Reading a nanobody interface with a TrmB domain protein

The target, a transcription regulator TrmB N-terminal domain-containing protein from a Thermoproteota archaeon: MPCKRKKKAGNKSEVDEVGMKILKVLAEINAPARCGEIAKKAGIPTCRVTGKLRSLANKGLVDKPEKGKYLISEAGMMLIK

The starting nanobody: QVQLVESGGGLVQAGGSLRLSCAASGFTSNLHEMWWYRQAPGKEREWVAAIRSIGDRAWYADSVKGRFTISRDNAKNTVYLQMNSLKPEDTAVYYCNVKDHPSLYEVEEYWGQGTQVTVSA

The two are predicted to dock like this:
């Protein structure tokens, strides 16, 4: 039997304007990207990007394939359309 | 509930090829992502490749780019990992992983049991 791990978002808060900008930037990059690259392209300070990425990942809107790299998820793509 | 069945691992000489399969069933939605990870003895589990459920977009770790190809057969709910030009450092247990999205703000993660790939010099 395969192992099951379940991760649920604890709240369903709307994604704010900064979060939407980050998602759109990740979709434009369309590849695993580091916080610095995201911050530069979004025009947002890196510290703001890092904190927002954690929130987005908790909601399942961003994946973290590798340490320090982020990729927009299927759900994130659906949200920005 | 999602169930994952991996196959295709084995022993192969350096420079050879293998194709891994992961048959998945029980998705709660059409919004899911299928991933391959691997773990060598004494190392942390590392990402290898990912493919979206919608479209043909795929991503690869730098260490396997150009040698490995992830693909999926939606009719069979099966994801494949074609591994070419294998090297001894590719030796690891390869794990299938599914991230299934019952809603836009909810994700469930499932892991297979793994399949051993051994690449001899």
């Amino acid at each position: 039997m395969p192992c099951k791990r379940k991760k649920k978002a604890g709240n369903k808060s709307e994604v704010d304007e900064v979060g939407m900008k980050i998602l759109k930037v990740l979709a434009e990059i369309n590849a695993p990207a580091r916080c610095g690259e995201i911050a530069k392209k979004a025009g947002i300070p890196t510290c703001r990007v890092t904190g927002k990425l954690r929130s987005l990942a908790n909601k399942g809107l961003v994946d973290k394939p590798e340490k320090g790299k982020y990729l927009i998820s299927e759900a994130g793509m659906m949200l920005i359309k | 509930q999602v169930q994952l069945v991996e196959s295709g691992g084995g022993l192969v000489q350096a420079g050879g090829s293998l194709r891994l399969s992961c048959a998945a069933s029980g998705f709660t939605s059409n919004l899911h992502e299928m991933w391959w990870y691997r773990q060598a003895p004494g190392k942390e589990r590392e990402w290898v490749a990912a493919i979206r459920s919608i479209g043909d977009r795929a991503w690869y770790a730098d260490s396997v780019k150009g040698r490995f190809t992830i693909s999926r057969d939606n009719a069979k709910n099966t994801v494949y990992l074609q591994m070419n030009s294998l090297k001894p450092e590719d030796t690891a247990v390869y794990y299938c992983n599914v991230k299934d999205h019952p809603s836009l703000y909810e994700v469930e993660e499932y892991w297979g049991q793994g399949t051993q790939v051994t690449v001899s010099a």

The site combines helical target residues (K59, E74, A75, M77, M78, L79) with loops around N30, G60–E66 and L71–S73. Numbering is sequential along each chain. Structures and outcomes alike come from computation, with no assay behind them. Each step modifies the reference, meaning the best design so far.

Step 1. L31->F in CDR1, with S53->E and R57->D in CDR2, leaves the predicted hold on the target about as it was. F31 keeps target E74 and A75 but loses M78. E53 brings like charge near target E74 yet retains its backbone hydrogen bond, and D57 still bonds to target N30.

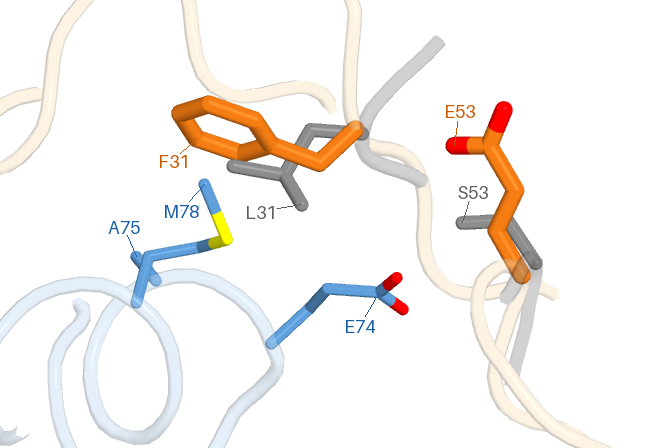
L31->F and S53->E beside target E74, A75 and M78, with old side chains gray, new ones orange and target residues blue. Dashes in these pictures mark polar contacts in a single prediction; a bond that most other predictions lack is treated as absent in the text.

Step 2. With R57->Y and W59->K in CDR2 and H101->Y in CDR3, predicted affinity decreases. Y57 loses the hydrogen bond to target N30, and Y101 loses target G60. The binder's new lysine cannot cover target A31, P32 and L71 as the broad tryptophan ring did, a plausible cost.

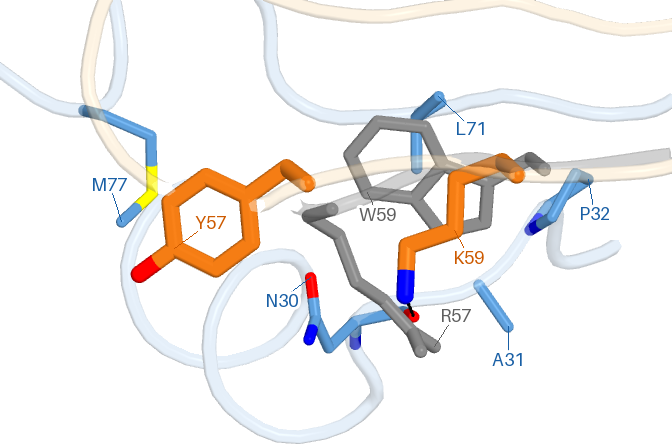
W59->K and R57->Y with target N30, A31, P32 and L71.

Step 3. For R52->V and R57->F, plus Y105->H in CDR3, modelled binding worsens sharply. The arginines had bonded to the backbone of target I72 and N30, while Y105 lay against target K59 and L61. No reliable pose emerges, so new contacts cannot explain the loss.

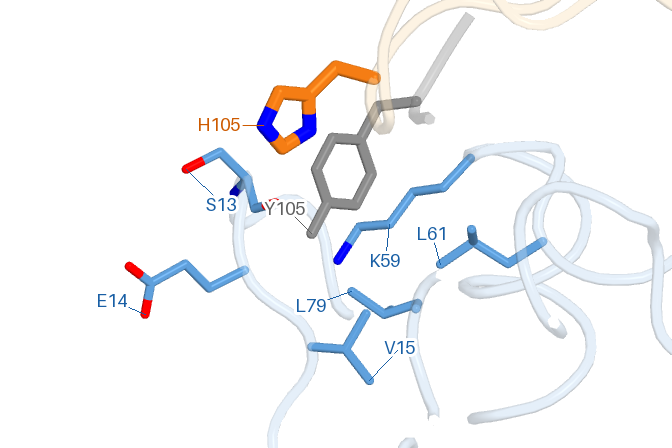
Y105->H with target V15, K59, L61 and L79.

Step 4. L31->Y with Y105->Q is expected to weaken binding. Y31 loses target A75, and Q105 trades packing on target K59 and L61 for a backbone bond to A9. Binder I54 also loses its bond to target E74. A new salt bridge, binder D62 to target K69, apparently cannot compensate.

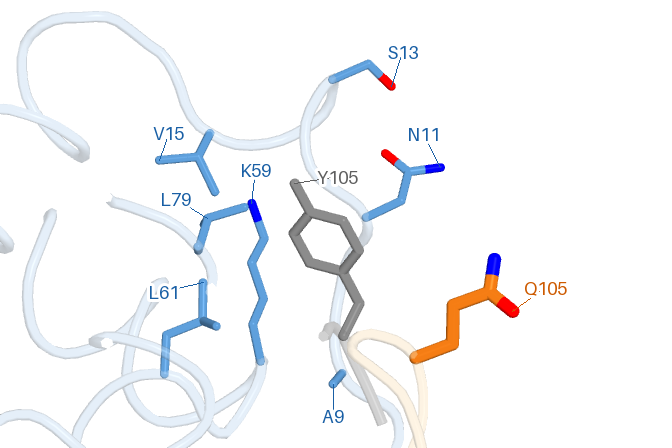
Y105->Q with target A9, K59 and L61.

Step 5. V107->F and E108->D in CDR3 leave the computed grip essentially unchanged. The larger ring rests on target G60 just as valine did, and position 108 gives up only glancing contact with target K6 and K7. Binder L31 slips off target M78.

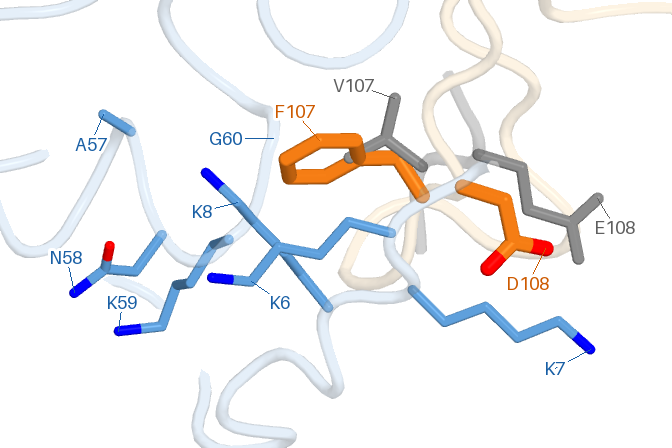
V107->F and E108->D with target K6, K7 and G60.

Step 6. Predicted affinity after S53->H and the CDR3 replacement E106->M is maintained. H53 keeps the backbone bond to target E74, suggesting serine's side-chain bond is dispensable. Position 106 only brushes target K59 either way.

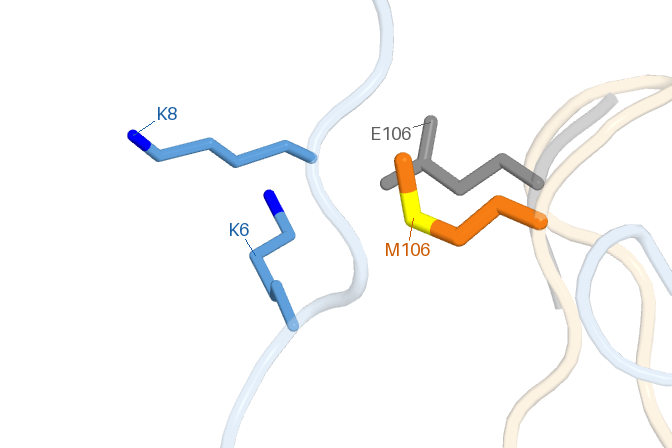
E106->M with target K6 and K8.

Step 7. With R52->Y and the CDR3 replacement E109->D, modelled binding improves. Y52 bonds to the backbone of both target I72 and S73 and packs against S73, E74 and M77. A ring carrying a hydroxyl seems well suited to this exposed backbone. D109 makes no lasting contact, so tyrosine is the likelier contributor. Both carry forward.

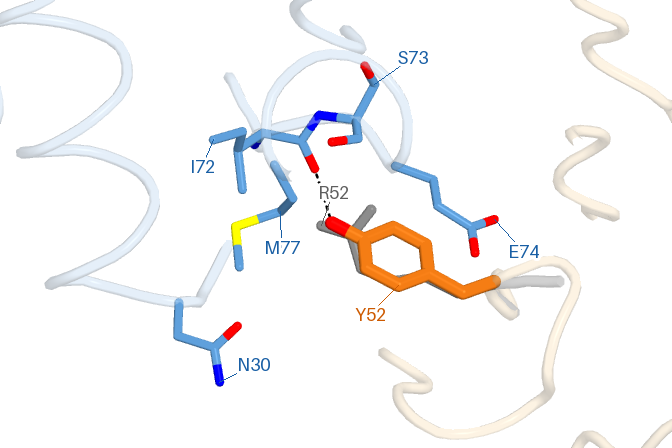
R52->Y with target I72, S73, E74 and M77.

Step 8. There is reason to expect that H32->N in CDR1 and L104->I in CDR3 strengthen binding. I104 settles against target L79, which leucine only grazed, plausibly burying more nonpolar surface. N32 just reaches target E74, and binder Y52 loses target M77. This becomes the reference.

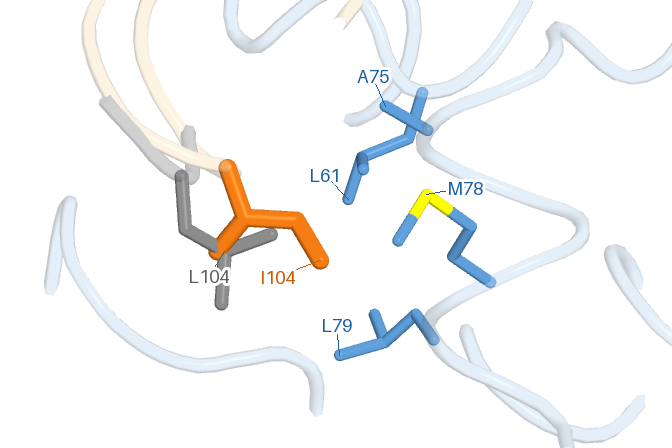
L104->I with target L61, A75, M78 and L79.

Step 9. G55->T and R57->K in CDR2 leave the predicted hold much the same. T55 adds hydrogen bonds to target E74, while K57 keeps target N30 and reaches M77. Binder Y52 and W59 lose bonds to target S73 and N30 respectively, perhaps cancelling the gains.

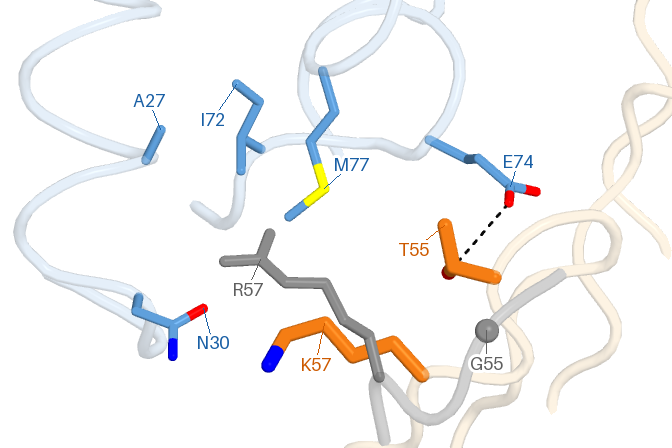
R57->K and G55->T with target N30, E74 and M77.

Step 10. Following Y52->R and Y105->E, computed affinity falls steeply. R52 loses the bonds to target I72 and S73. Y105 had been covering target S13, L61 and L79; glutamate bonds to S13 and touches K59 but abandons both leucines, probably because charge suits them poorly.

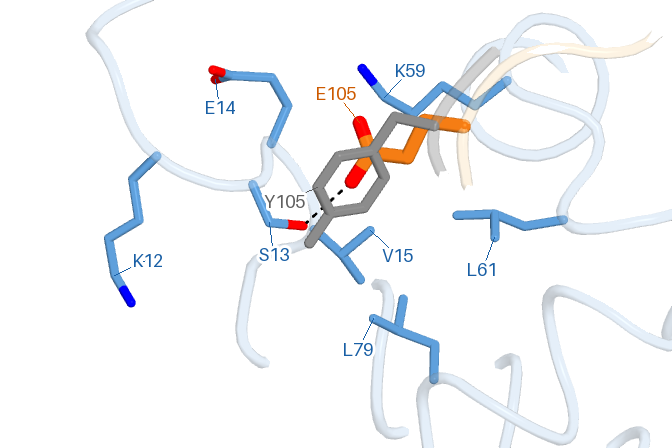
Y105->E with target S13, K59, L61 and L79.

Step 11. For L31->I and the CDR2 replacement I54->D, predicted binding worsens. I31 preserves leucine's contacts, whereas D54 loses the backbone bond to target E74. Repulsion between the two acids is a reasonable suspect, though binder H101 also loses its bond to target G60.

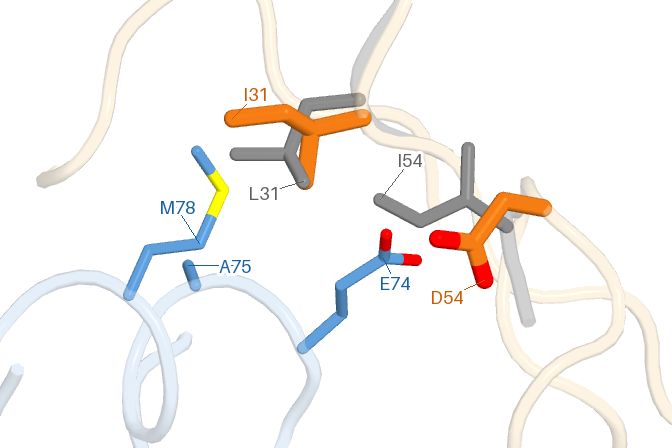
L31->I and I54->D with target E74, A75 and M78.

Step 12. L31->I, S53->P and Y105->N are expected to make binding much weaker. I31 loses target A75 this time. Proline lacks a backbone NH, and the hydrogen bonds from position 53 to target E74 vanish. N105 leaves target L61 and L79 for K8.

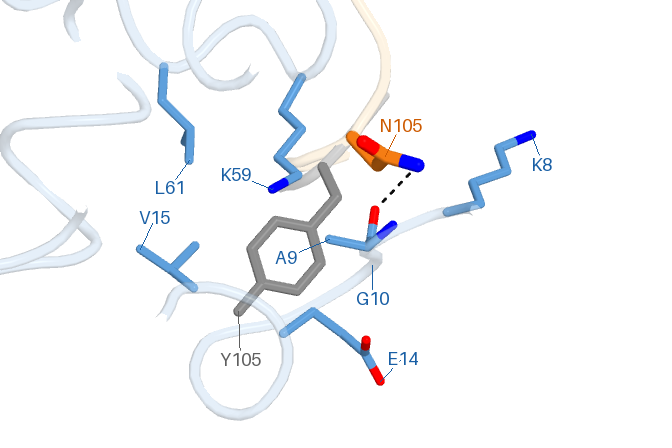
Y105->N with target K8, K59 and L61.

Step 13. S53->Y and Y105->R leave the modelled hold far looser. Y53 retains the backbone bond to target E74, but R105 moves from the target's leucines to N11. Positive charge seems no more welcome there than negative.

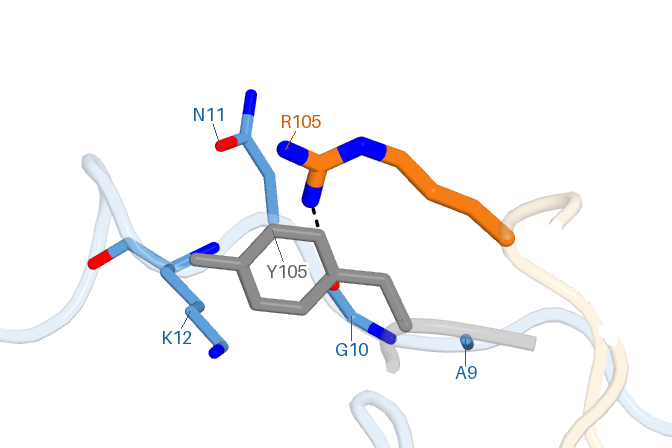
Y105->R with target A9 through K12, the old binder overlaid on the new pose.

Step 14. Predicted affinity after Y52->K and Y105->D drops heavily. K52 keeps only packing on target E74, and D105 only a backbone bond to target A9. With both rings gone, the pose shifts.

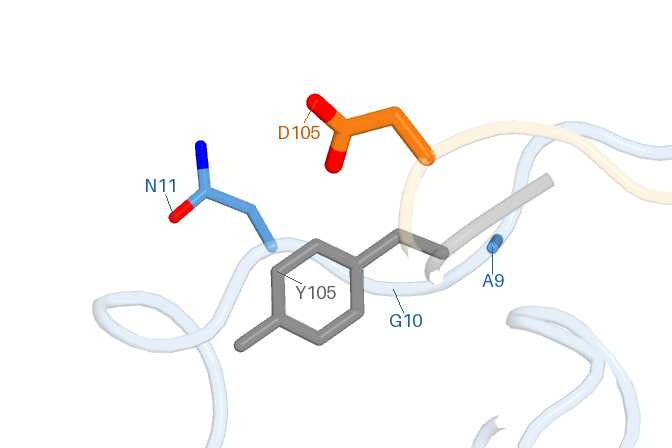
Y105->D with target A9, G10 and N11, the old binder overlaid on the new pose.

Step 15. With R57->G and V107->T, computed binding worsens. Glycine has no side chain to bond with target N30, and T107 exchanges target G60 for a backbone bond to K7. Binder H101 also leaves target G60, suggesting a disturbed CDR3.

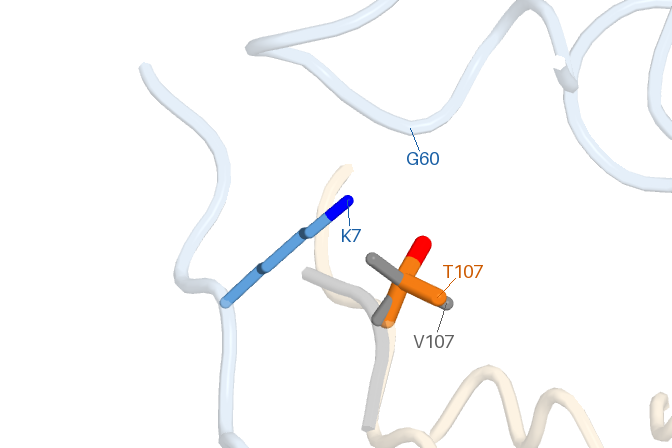
V107->T with target K7 and G60, the old binder overlaid on the new pose.

Step 16. R57->K, I104->F and Y105->F are expected to strengthen binding. K57 retains the bond to target N30. F104 spans target A75, M78 and L79, where isoleucine reached only L79. F105 gives up the bond to target S13 but packs against K59, L61 and L79. Broader nonpolar coverage is the likely benefit, though no replacement is isolated. All three carry forward.

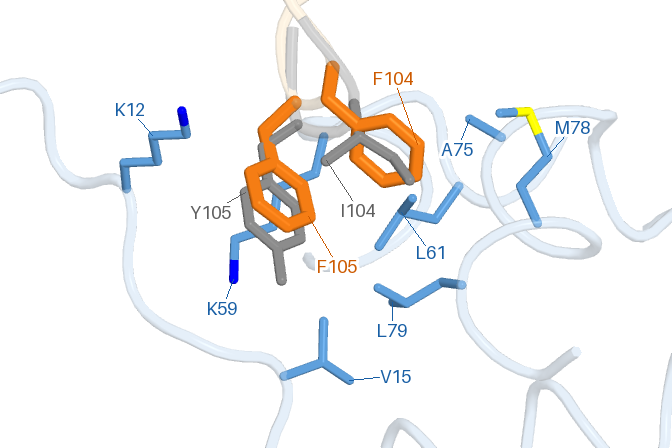
Y105->F and I104->F with target K59, L61, A75, M78 and L79.

Step 17. F104->R and F105->T leave the predicted grip much looser. R104 only skims target K59 and L61, and T105 skims N58 and K59. Neither covers target M78 or L79, which supports the idea that this patch needs nonpolar bulk.

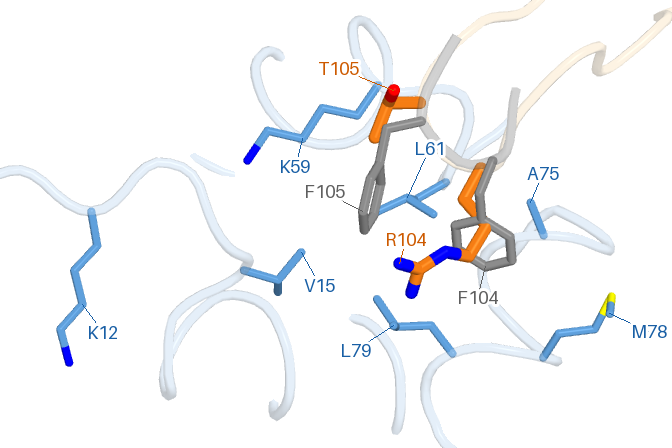
F104->R and F105->T with target K59, L61, M78 and L79.

Step 18. After Y52->H, K57->L and F105->D, modelled affinity decreases greatly. The binder adopts another pose: H52 and L57 move toward target G43, and D105 forms a salt bridge with target R54. These contacts apparently cannot replace the original ones.

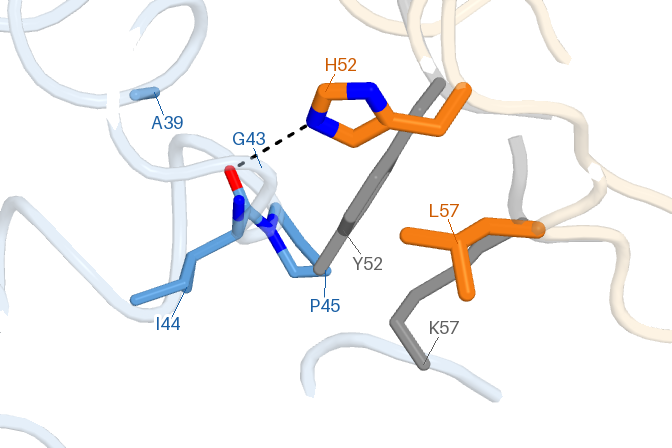
Y52->H and K57->L with target G43 and I44, the old binder overlaid on the new pose.

Step 19. For K57->V and E106->K, predicted binding holds. V57 loses the bond to target N30, while binder W59 gains packing there, so that bond appears optional. Position 106 still only brushes target K59 despite its reversed charge.

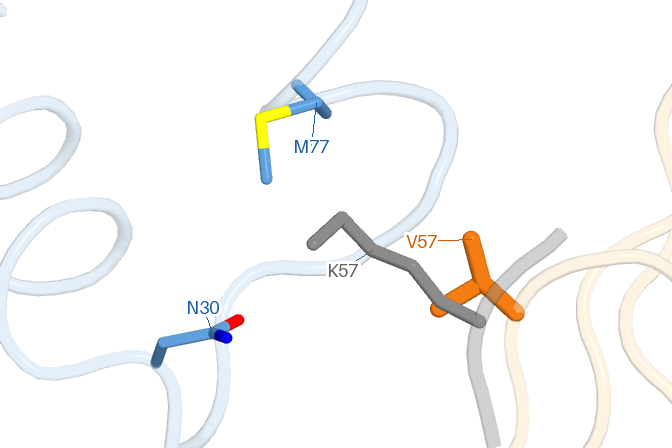
K57->V with target N30 and M77.

The best design comes from step 16 and carries H32->N, R52->Y, R57->K, L104->F, Y105->F and E109->D. It has a confidently modelled interface and is predicted to bind far better than the start.

Its sequence: QVQLVESGGGLVQAGGSLRLSCAASGFTSNLNEMWWYRQAPGKEREWVAAIYSIGDKAWYADSVKGRFTISRDNAKNTVYLQMNSLKPEDTAVYYCNVKDHPSFFEVEDYWGQGTQVTVSA

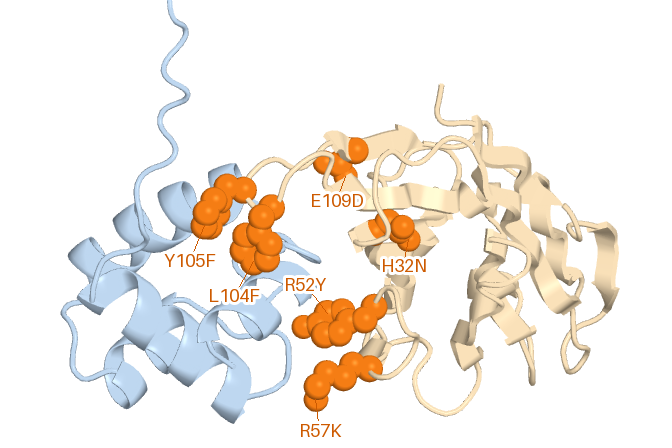
The final complex, with the target pale blue, the binder pale orange and side chains differing from the start as orange spheres.

Because replacements came in groups, individual preferences are inferences. The predictions favor large nonpolar side chains at binder 104 and 105, with paired phenylalanines covering target L61, A75, M78 and L79. Every design lacking tyrosine or phenylalanine at 105 fares worse. They also favor tyrosine at binder 52, against the backbone of target I72 and S73, and a residue at 53 that can hydrogen-bond to target E74 through its backbone.

Around these, the favored design keeps binder L31 on the target helix, W59 on target L71, and H101 and V107 on target G60. Binder W35 and W47, never varied, cover the loop around target P65. Positions 57 and 106 tolerate quite different side chains. The predictions argue against small polar or charged residues at 105, proline at 53, aspartate at 54, and trading ring packing for scattered polar contacts.